Researcher: The target is a bacterial transcriptional regulator of the XRE family: MITPAQIRAARGLLRWSQKDLSKKSGVSLRAVNRVESEECDPRMSTLKALEYTLEQAGVVFINEEHKVGVYLRSTGQLF

The starting nanobody, numbered sequentially along its chain, is: QVQLQESGGGLVQPGGSLRLSCAASGRTGSNNRMSWFRQAPGKEREFVAVATEEGGPAFYADSVQGRFTVSRDDAKNTVYLQMNSLKPEDTAVYYCAIFDLSSPSDDDDYWGQGTQVTVSA

Predicted structure:
């Protein structure tokens, strides 16, 4: 399950605003804001829409026992 | 450079069905989202549904979940919206939109002219 920090980092890698993420994912701007600010536990459907959108744009999420992070899948751009 | 044309709107009774189509002309790129939005009179434009990719998952606004189905046919550059169990609250102008995921700017966003859907008793 992706975290708010990973979502913020992914947007940074893509150079997307919260408004861009909202538009492209179909998640409302308010919901994006609340998820990223950690104000409450987001709905599972909200997280799935955000995760899939970011992944389709080229983000890879890492959630392993000793490694958590994000990178951008591209021949011209690596961590 | 990309022109979007919606079709399939019209007048239907509550409980009825309509199928909207939106054909894109020109190059849409290989990494995009095809989405439907709607705007009722006096209200802000709202998200309805998004087709992420052919064969991929779709996402829906809560108000249409379970009643609407979005799909896309990349060979025809067309996105569809199957609307079932229509309610008067679904009355709006429906717009298709294409968003390029490989660009960080809004310059590659394309919108259709809209098609009217009216659900009345």
């Amino acid at each position: 399950m992706i975290t708010p920090a990973q979502i913020r980092a992914a947007r940074g890698l893509l150079r997307w605003s919260q408004k861009d993420l909202s538009k492209k994912s179909g998640v409302s701007l308010r919901a994006v804001n609340r998820v990223e600010s950690e104000e409450c536990d987001p709905r599972m459907s909200t997280l799935k829409a955000l995760e899939y959108t970011l992944e389709q744009a080229g983000v890879v999420f890492i959630n392993e026992e000793h490694k958590v992070g994000v990178y951008l899948r591209s021949t011209g751009q690596l961590f | 450079q990309v022109q979007l044309q919606e079709s399939g709107g019209g007048l239907v009774q509550p409980g009825g069905s309509l199928r909207l189509s939106c054909a894109a002309s020109g190059r849409t790129g290989s990494n995009n989202r095809m989405s439907w939005f709607r705007q009722a009179p006096g209200k802000e434009r709202e998200f309805v549904a998004v087709a992420t990719e052919e064969g991929g998952p779709a996402f829906y606004a809560d108000s249409v979940q379970g009643r609407f189905t979005v799909s896309r046919d990349d060979a025809k550059n067309t996105v569809y919206l199957q609307m079932n169990s229509l309610k008067p609250e679904d009355t709006a102008v429906y717009y298709c939109a294409i968003f390029d995921l490989s660009s960080p700017s809004d310059d590659d966003d394309y919108w259709g002219q809209g098609t009217q859907v009216t659900v009345s008793a």

Modeller: All structures and binding effects here are computed predictions, not measurements.

Researcher: I need a binder at least as good as the starting design, our initial template. Does Asp107→Glu, at a CDR3 position with no steady target contact, clear that bar?

Modeller: Yes, it is predicted to match it. Glutamate makes no steady contact either, so the extra length seems to matter little. The template stays.

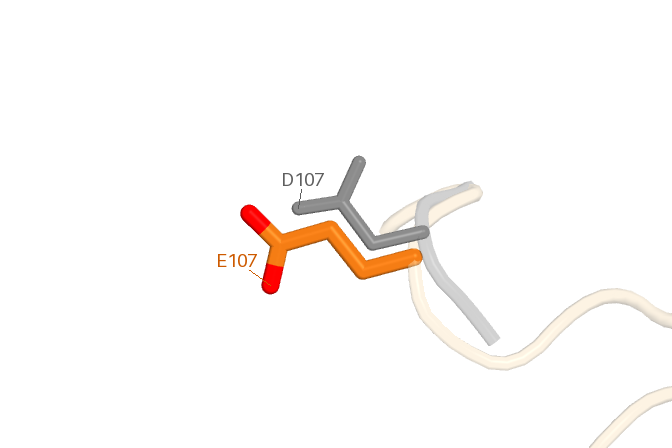
Asp107→Glu, with no target residue near enough to draw; close-ups show old side chains in gray, new ones in orange and target residues in blue. In every panel, a dashed line is a polar contact in that particular model; the text follows the consensus of the predictions, so the two can differ.

Researcher: Would Arg33→Gln with Asp106→Pro disrupt binding? Arg33 in CDR1 hydrogen-bonds to the target's Thr53, Gln56 and Lys24 backbone, while Asp106 in CDR3 forms a salt bridge with target Lys23.

Modeller: Yes, predicted binding suffers, and no reliable pose emerges. Proline cannot form that salt bridge and restricts the backbone, but either mutation could be responsible.

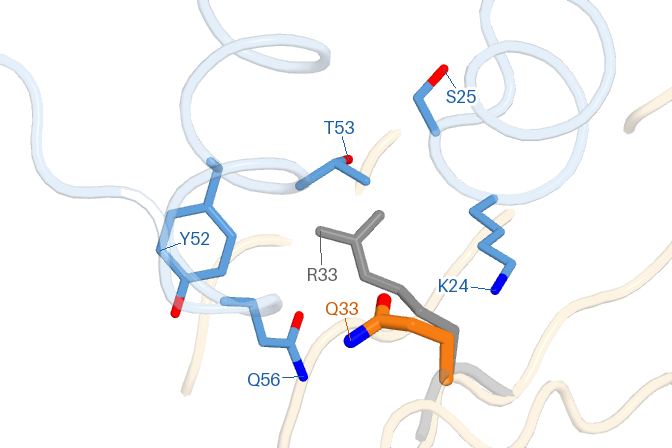
Arg33→Gln overlaid on the template's pose, near target Lys24, Thr53 and Gln56.

Researcher: Does Val50→Leu with Leu101→Ile hold the target more firmly? Val50 in CDR2 grazes target Ser25, and Leu101 in CDR3 rests against target Trp16, Lys24, Gln56 and Ala57.

Modeller: No, less firmly in the prediction, with the placement uncertain. Both remain hydrophobic, so shape may be the issue: isoleucine branches closer to the backbone, and leucine needs more room than valine.

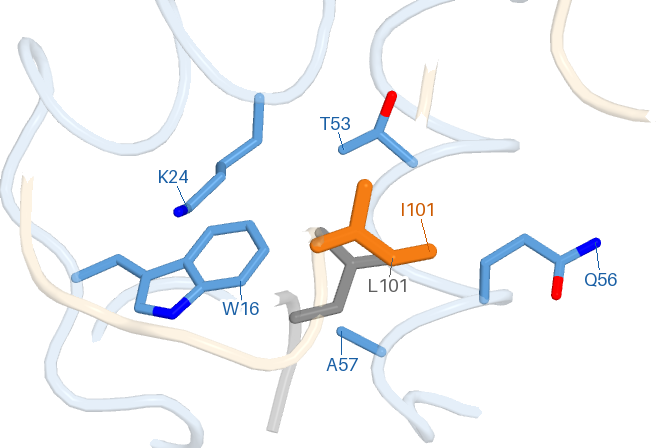
Leu101→Ile beside target Trp16, Lys24, Gln56 and Ala57.

Researcher: Does Arg33→Gln with Thr52→Leu leave binding intact? Besides Arg33's hydrogen bonds, this involves CDR2's Thr52, which lies against target Tyr52 and makes a backbone hydrogen bond to target Gln56.

Modeller: No, it impairs modelled binding and leaves the pose unresolved. Leucine may be too bulky there, though the glutamine could also contribute.

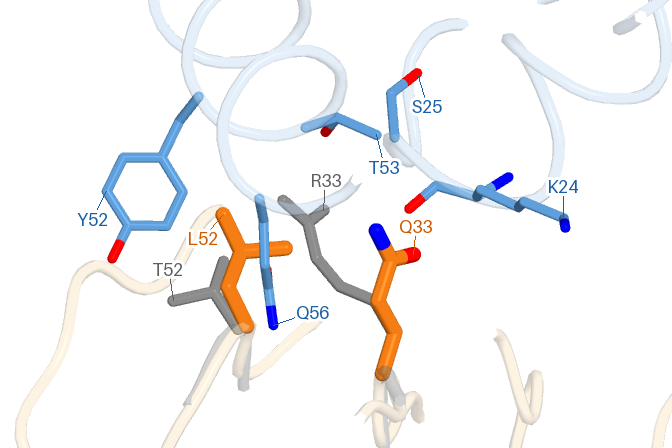
Arg33→Gln and Thr52→Leu overlaid on the template's pose, near target Lys24, Tyr52 and Gln56.

Researcher: Should Phe59→Met keep, gain or lose binding? This CDR2 ring contacts Lys48, Ala49 and Tyr52 on a target helix.

Modeller: It is expected to keep it. Methionine retains only target Ala49, and the binder's Thr52 loses its backbone hydrogen bond. A flexible hydrophobic chain apparently suffices despite the thinner contacts. The template is unchanged.

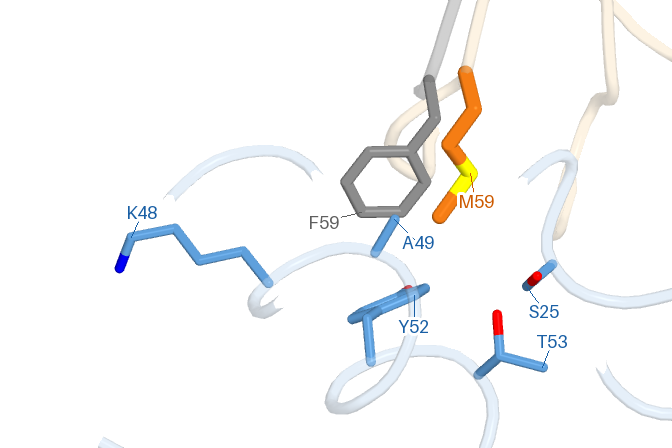
Phe59→Met beside target Lys48, Ala49 and Tyr52.

Researcher: Is Pro104→Leu with Asp109→Leu at least as good as the template? In CDR3, Pro104 sits against target Arg15 and Asp109 pairs with target Lys23.

Modeller: No, it is predicted to fall short, without a dependable pose. Losing proline's rigidity, the charge pair or both could explain it.

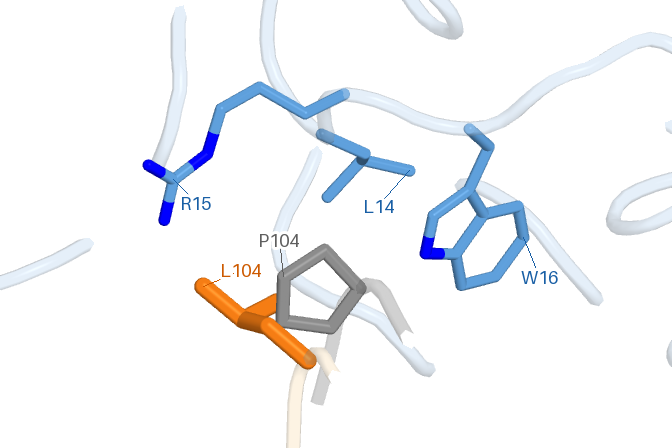
Pro104→Leu overlaid on the template's pose, near target Leu14, Arg15 and Trp16.

Researcher: Would Ser105→Gly disrupt binding? This CDR3 serine has no steady contact with the target.

Modeller: No, it enhances predicted binding and becomes the template. Gly105 makes backbone hydrogen bonds to target Asp20 and Lys23. On either side, Pro104 gains target Trp16 and Asp106 gains a salt bridge to target Lys19. Having no side chain, glycine probably lets the loop settle closer to this helix.

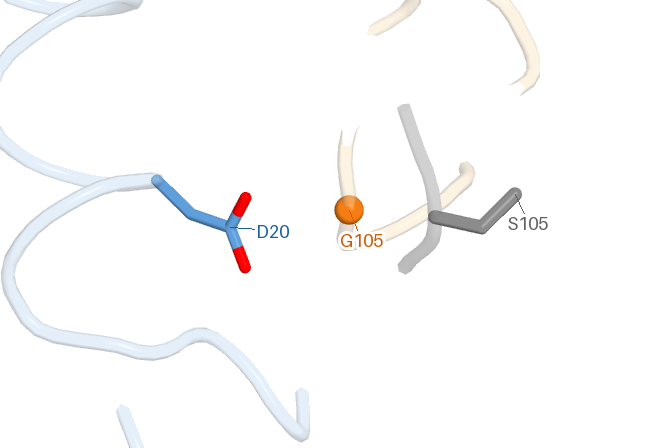
Ser105→Gly beside target Asp20.

Researcher: Is the target held more firmly with Phe99→Gln? That CDR3 ring leans on target Lys23 and Lys24.

Modeller: No, far less firmly according to the prediction, and no convincing pose is found. Lysines have long hydrocarbon stems that an aromatic face can cover, and polar glutamine is probably a poor substitute. As a lone mutation, it points directly to Phe99's importance.

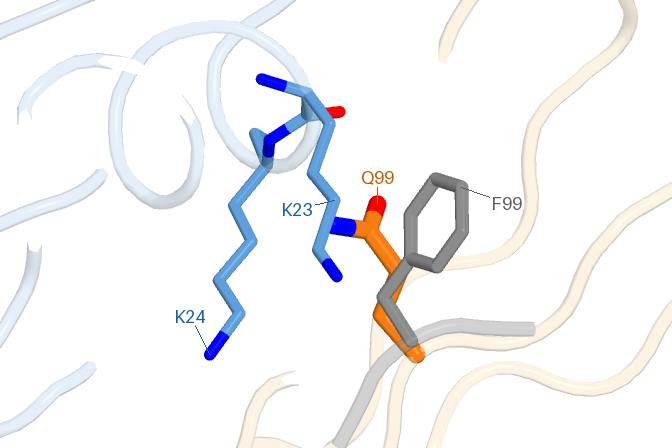
Phe99→Gln overlaid on the template's pose, near target Lys23 and Lys24.

Researcher: Does binding survive Thr52→Val with Phe59→Leu? Both original residues touch target Tyr52; the threonine also bonds to target Gln56, and the ring reaches target Lys48 and Ala49.

Modeller: No, computed binding is badly impaired and the pose is uncertain. Methionine was tolerated at 59, so branched leucine may fit less well, or two changes around one tyrosine may be too much.

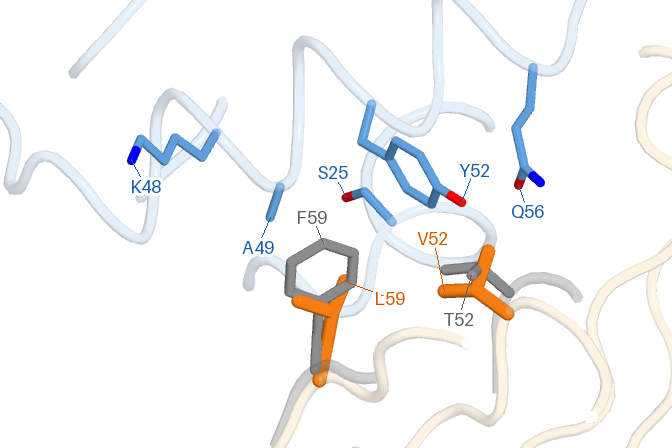
Thr52→Val and Phe59→Leu beside target Lys48, Ala49, Tyr52 and Gln56.

Researcher: What do you expect from Thr52→Leu with Asp109→Glu: binding kept, gained or lost? Thr52 contacts target Tyr52 and Gln56, and Asp109 pairs with target Lys23.

Modeller: A large predicted loss, with no trustworthy pose. Glutamate preserves the charge, which casts suspicion on leucine's bulk, although a longer acid might also misplace the salt bridge.

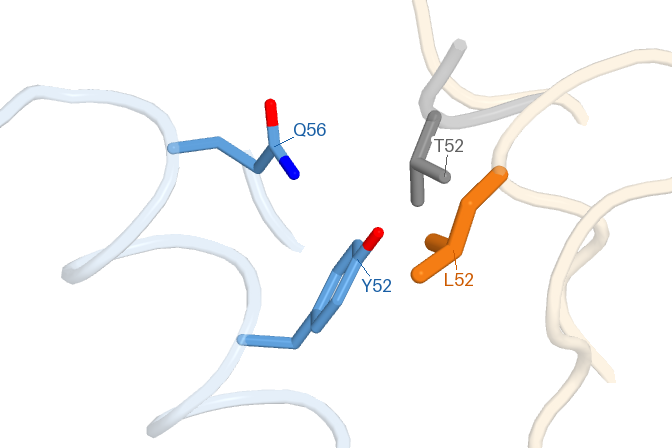
Thr52→Leu beside target Tyr52 and Gln56.

Researcher: Does Leu101→Gln with Gly105→Lys measure up to the template? Leu101 nestles against target Trp16, Lys24 and Gln56, and Gly105's backbone bonds to target Asp20 and Lys23.

Modeller: No, it is predicted to fall far short, and its placement is unclear. Glutamine makes a hydrophobic contact polar, while lysine adds bulk and positive charge near the target's lysines. Either could be costly.

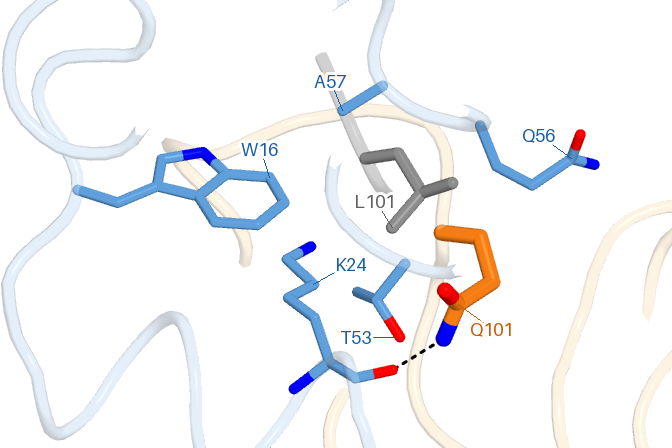
Leu101→Gln beside target Trp16, Lys24 and Gln56.

Researcher: Would Arg33→Glu with Gly105→Thr disrupt binding? Arg33 bonds to target Lys24, Thr53 and Gln56, and Gly105 to target Asp20 and Lys23.

Modeller: Yes, severely in the model, which settles on no pose. Branched threonine may prevent the close approach glycine allows, but its effect cannot be separated from the charge reversal at 33.

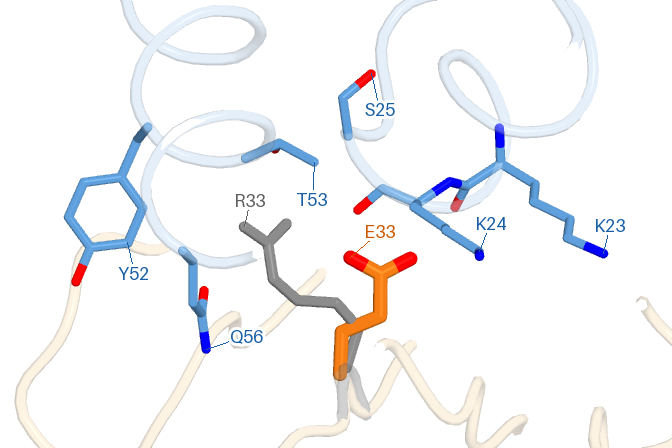
Arg33→Glu overlaid on the template's pose, near target Lys24, Thr53 and Gln56.

Researcher: Does Arg33→Ala with Asp108→Asn bind more firmly? Arg33 has those same hydrogen bonds, whereas Asp108 in CDR3 has no steady target contact.

Modeller: Yes, far more firmly by prediction, and this becomes the template. Ala33 only brushes target Lys24, and Asn108 still has no steady partner. The binder's Thr52 gives up target Tyr52 and its backbone hydrogen bond to lie against target Gln56. Glu53 now packs against both, while Leu101 loses target Gln56.

These contacts do not readily explain the gain. Removing a bulky, positive side chain near target Lys24 may outweigh its hydrogen bonds, but neither mutation is tested alone.

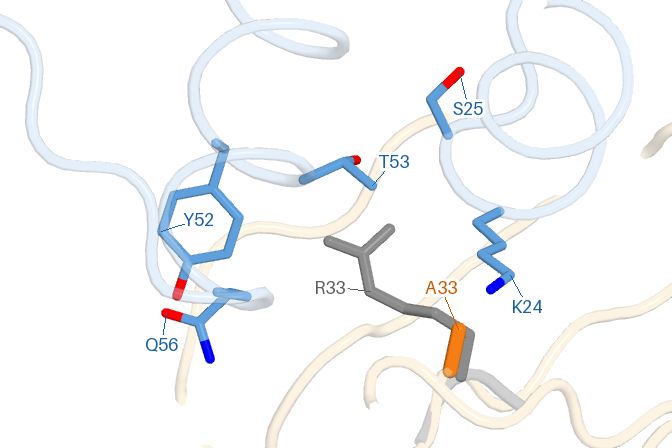
Arg33→Ala beside target Lys24, Thr53 and Gln56.

Researcher: Does Ser103→Arg with Pro104→Leu leave binding intact? In CDR3, Ser103's backbone bonds to target Lys24, and Pro104 rests on target Arg15 and Trp16.

Modeller: No, predicted binding drops sharply. Arg103 merely skims target Trp16, and Leu104 target Arg15. Gly105 loses its bond to target Asp20, and the binder's Thr52 and Glu53 leave target Gln56, although Thr52 regains target Tyr52. The larger residues probably unseat the compact turn.

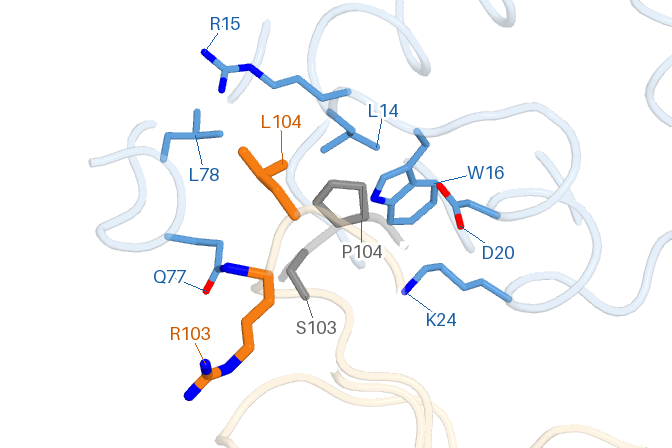
Ser103→Arg and Pro104→Leu beside target Arg15, Trp16, Asp20 and Lys24.

Researcher: Is Glu53→Arg with Pro104→Leu likely to keep, gain or lose binding? Glu53 in CDR2 hydrogen-bonds to target Tyr52 and lies against it and target Gln56; Pro104 touches target Arg15 and Trp16.

Modeller: It is expected to lose a great deal, with no secure pose. All three variants containing Leu104 fare worse, suggesting that proline matters, though the arginine may share responsibility.

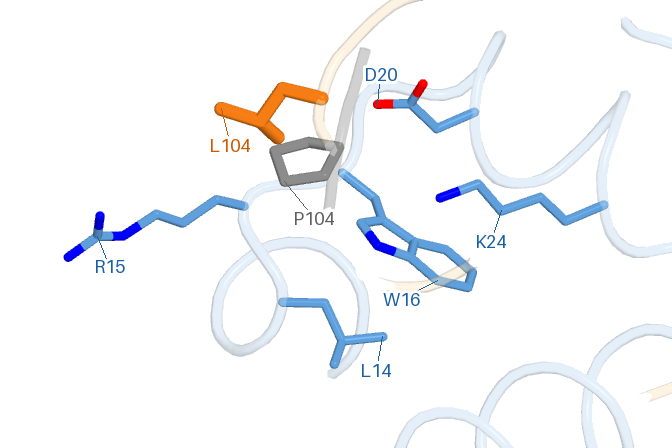
Pro104→Leu overlaid on the template's pose, near target Arg15 and Trp16.

Researcher: Does Ser35→Lys with Gly56→Trp at least match the template? Ser35 in CDR1 lightly touches target Lys23, as Gly56 in CDR2 does target Tyr52.

Modeller: No, it is predicted to be much worse, and the pose is doubtful. Both replace small residues with large ones, so crowding is plausible, as is repulsion between the new lysine and target Lys23.

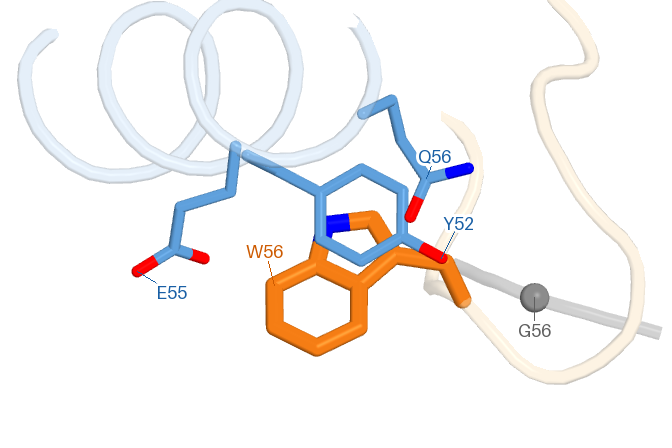
Gly56→Trp overlaid on the template's pose, near target Tyr52, Glu55 and Gln56.

Researcher: Would Thr52→Val with Glu53→Lys disrupt binding? Both original residues lie against target Gln56, and Glu53 also contacts and hydrogen-bonds to target Tyr52.

Modeller: No, modelled binding improves, making this the template. Val52 packs against target Tyr52 and Gln56. Lys53 keeps only target Gln56, and Leu101 regains target Gln56 and Ala57. Valine offers threonine's shape with a nonpolar surface, which may suit the tyrosine. Yet it fared badly alongside Leu59 while Arg33 was present, so context seems to matter, and the credit belongs to the pair.

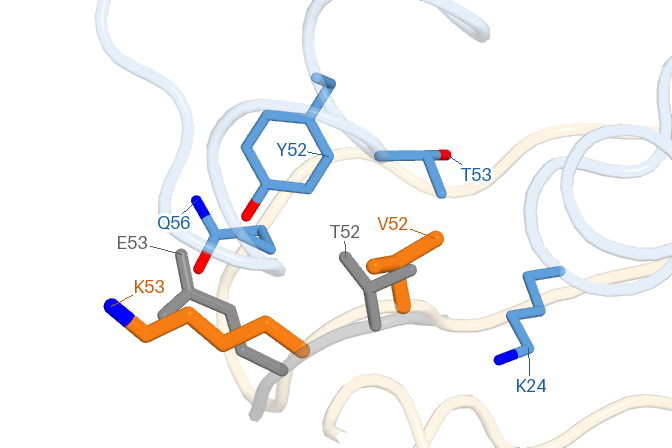
Thr52→Val and Glu53→Lys beside target Tyr52 and Gln56.

Researcher: Does Ala33→Leu with Gly105→Tyr grip more firmly? Ala33 just reaches target Lys24, and Gly105's backbone bonds to target Asp20 and Lys23.

Modeller: No, far less firmly in the prediction, and the pose shifts. Leu33 meets target Lys24 and Gln56, and Tyr105 lands on target Arg15 and Leu72. The binder's Asn32 bonds to target Gln56, and Asp107 to target Trp16 and Lys24. However, Asp100 and Ser103 lose their backbone bonds to target Lys24, and Pro104 leaves target Arg15. The added bulk probably forces a poorer fit despite the new contacts.

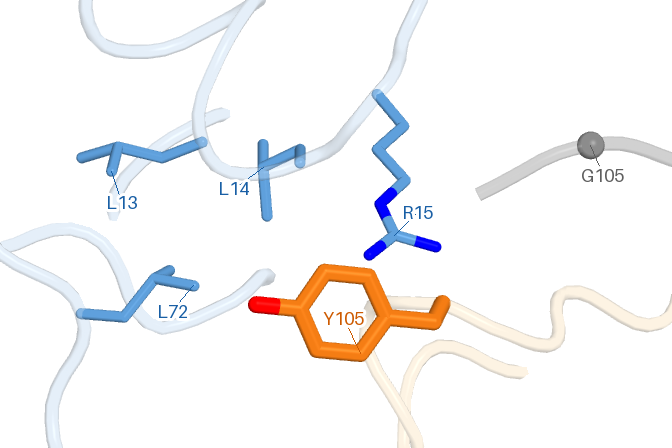
Gly105→Tyr with the template overlaid on the new pose, near target Leu14, Arg15 and Leu72.

Researcher: Which design is best overall?

Modeller: The one carrying Arg33→Ala, Thr52→Val, Glu53→Lys, Ser105→Gly and Asp108→Asn. It is predicted to bind far better than the start, with a confidently modelled interface: QVQLQESGGGLVQPGGSLRLSCAASGRTGSNNAMSWFRQAPGKEREFVAVAVKEGGPAFYADSVQGRFTVSRDDAKNTVYLQMNSLKPEDTAVYYCAIFDLSSPGDDNDYWGQGTQVTVSA

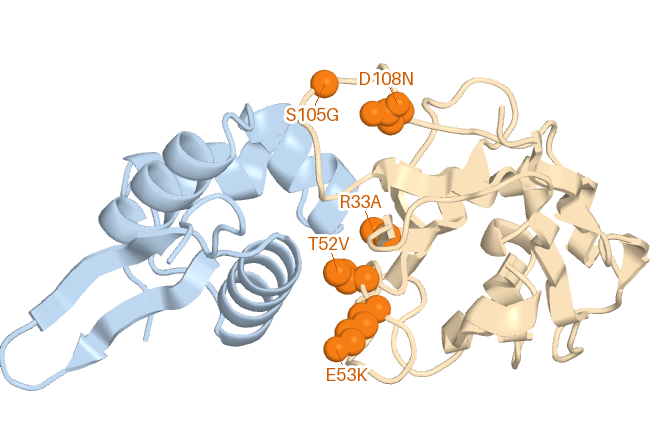
The final complex, with the target pale blue, the binder pale orange and side chains that differ from the start as orange spheres.

Researcher: What does this target want from a binder?

Modeller: The predictions favor a close fit over two patches. On the target stretch from Arg15 to Lys24, they favor a CDR3 with aromatic Phe99 covering the lysine stems, hydrophobic Leu101 against the tryptophan, and a compact Ser103, Pro104, Gly105 turn. Backbone hydrogen bonds hold this loop, while Asp106 pairs with target Lys19 and Lys23, and Asp109 with target Lys23.

On the target helix bearing Tyr52 and Gln56, they favor compact Val52 together with Lys53, supported by Pro57 and phenylalanine or methionine at 59. The binder's Asn31, Phe47 and Asp62 add contacts to target Gln56, Gly26 and Arg43, respectively, but are untested. Between the patches, small Ala33 is favored, with Asn108 as its companion mutation.

The clearest thing to avoid is trading Phe99 for polar glutamine. The predictions also discourage larger residues at binder positions 35, 56 and 103 to 105, leucine at 33 or 52, and replacing Leu101 or removing the lysine-facing acids, though those lessons come from paired mutations.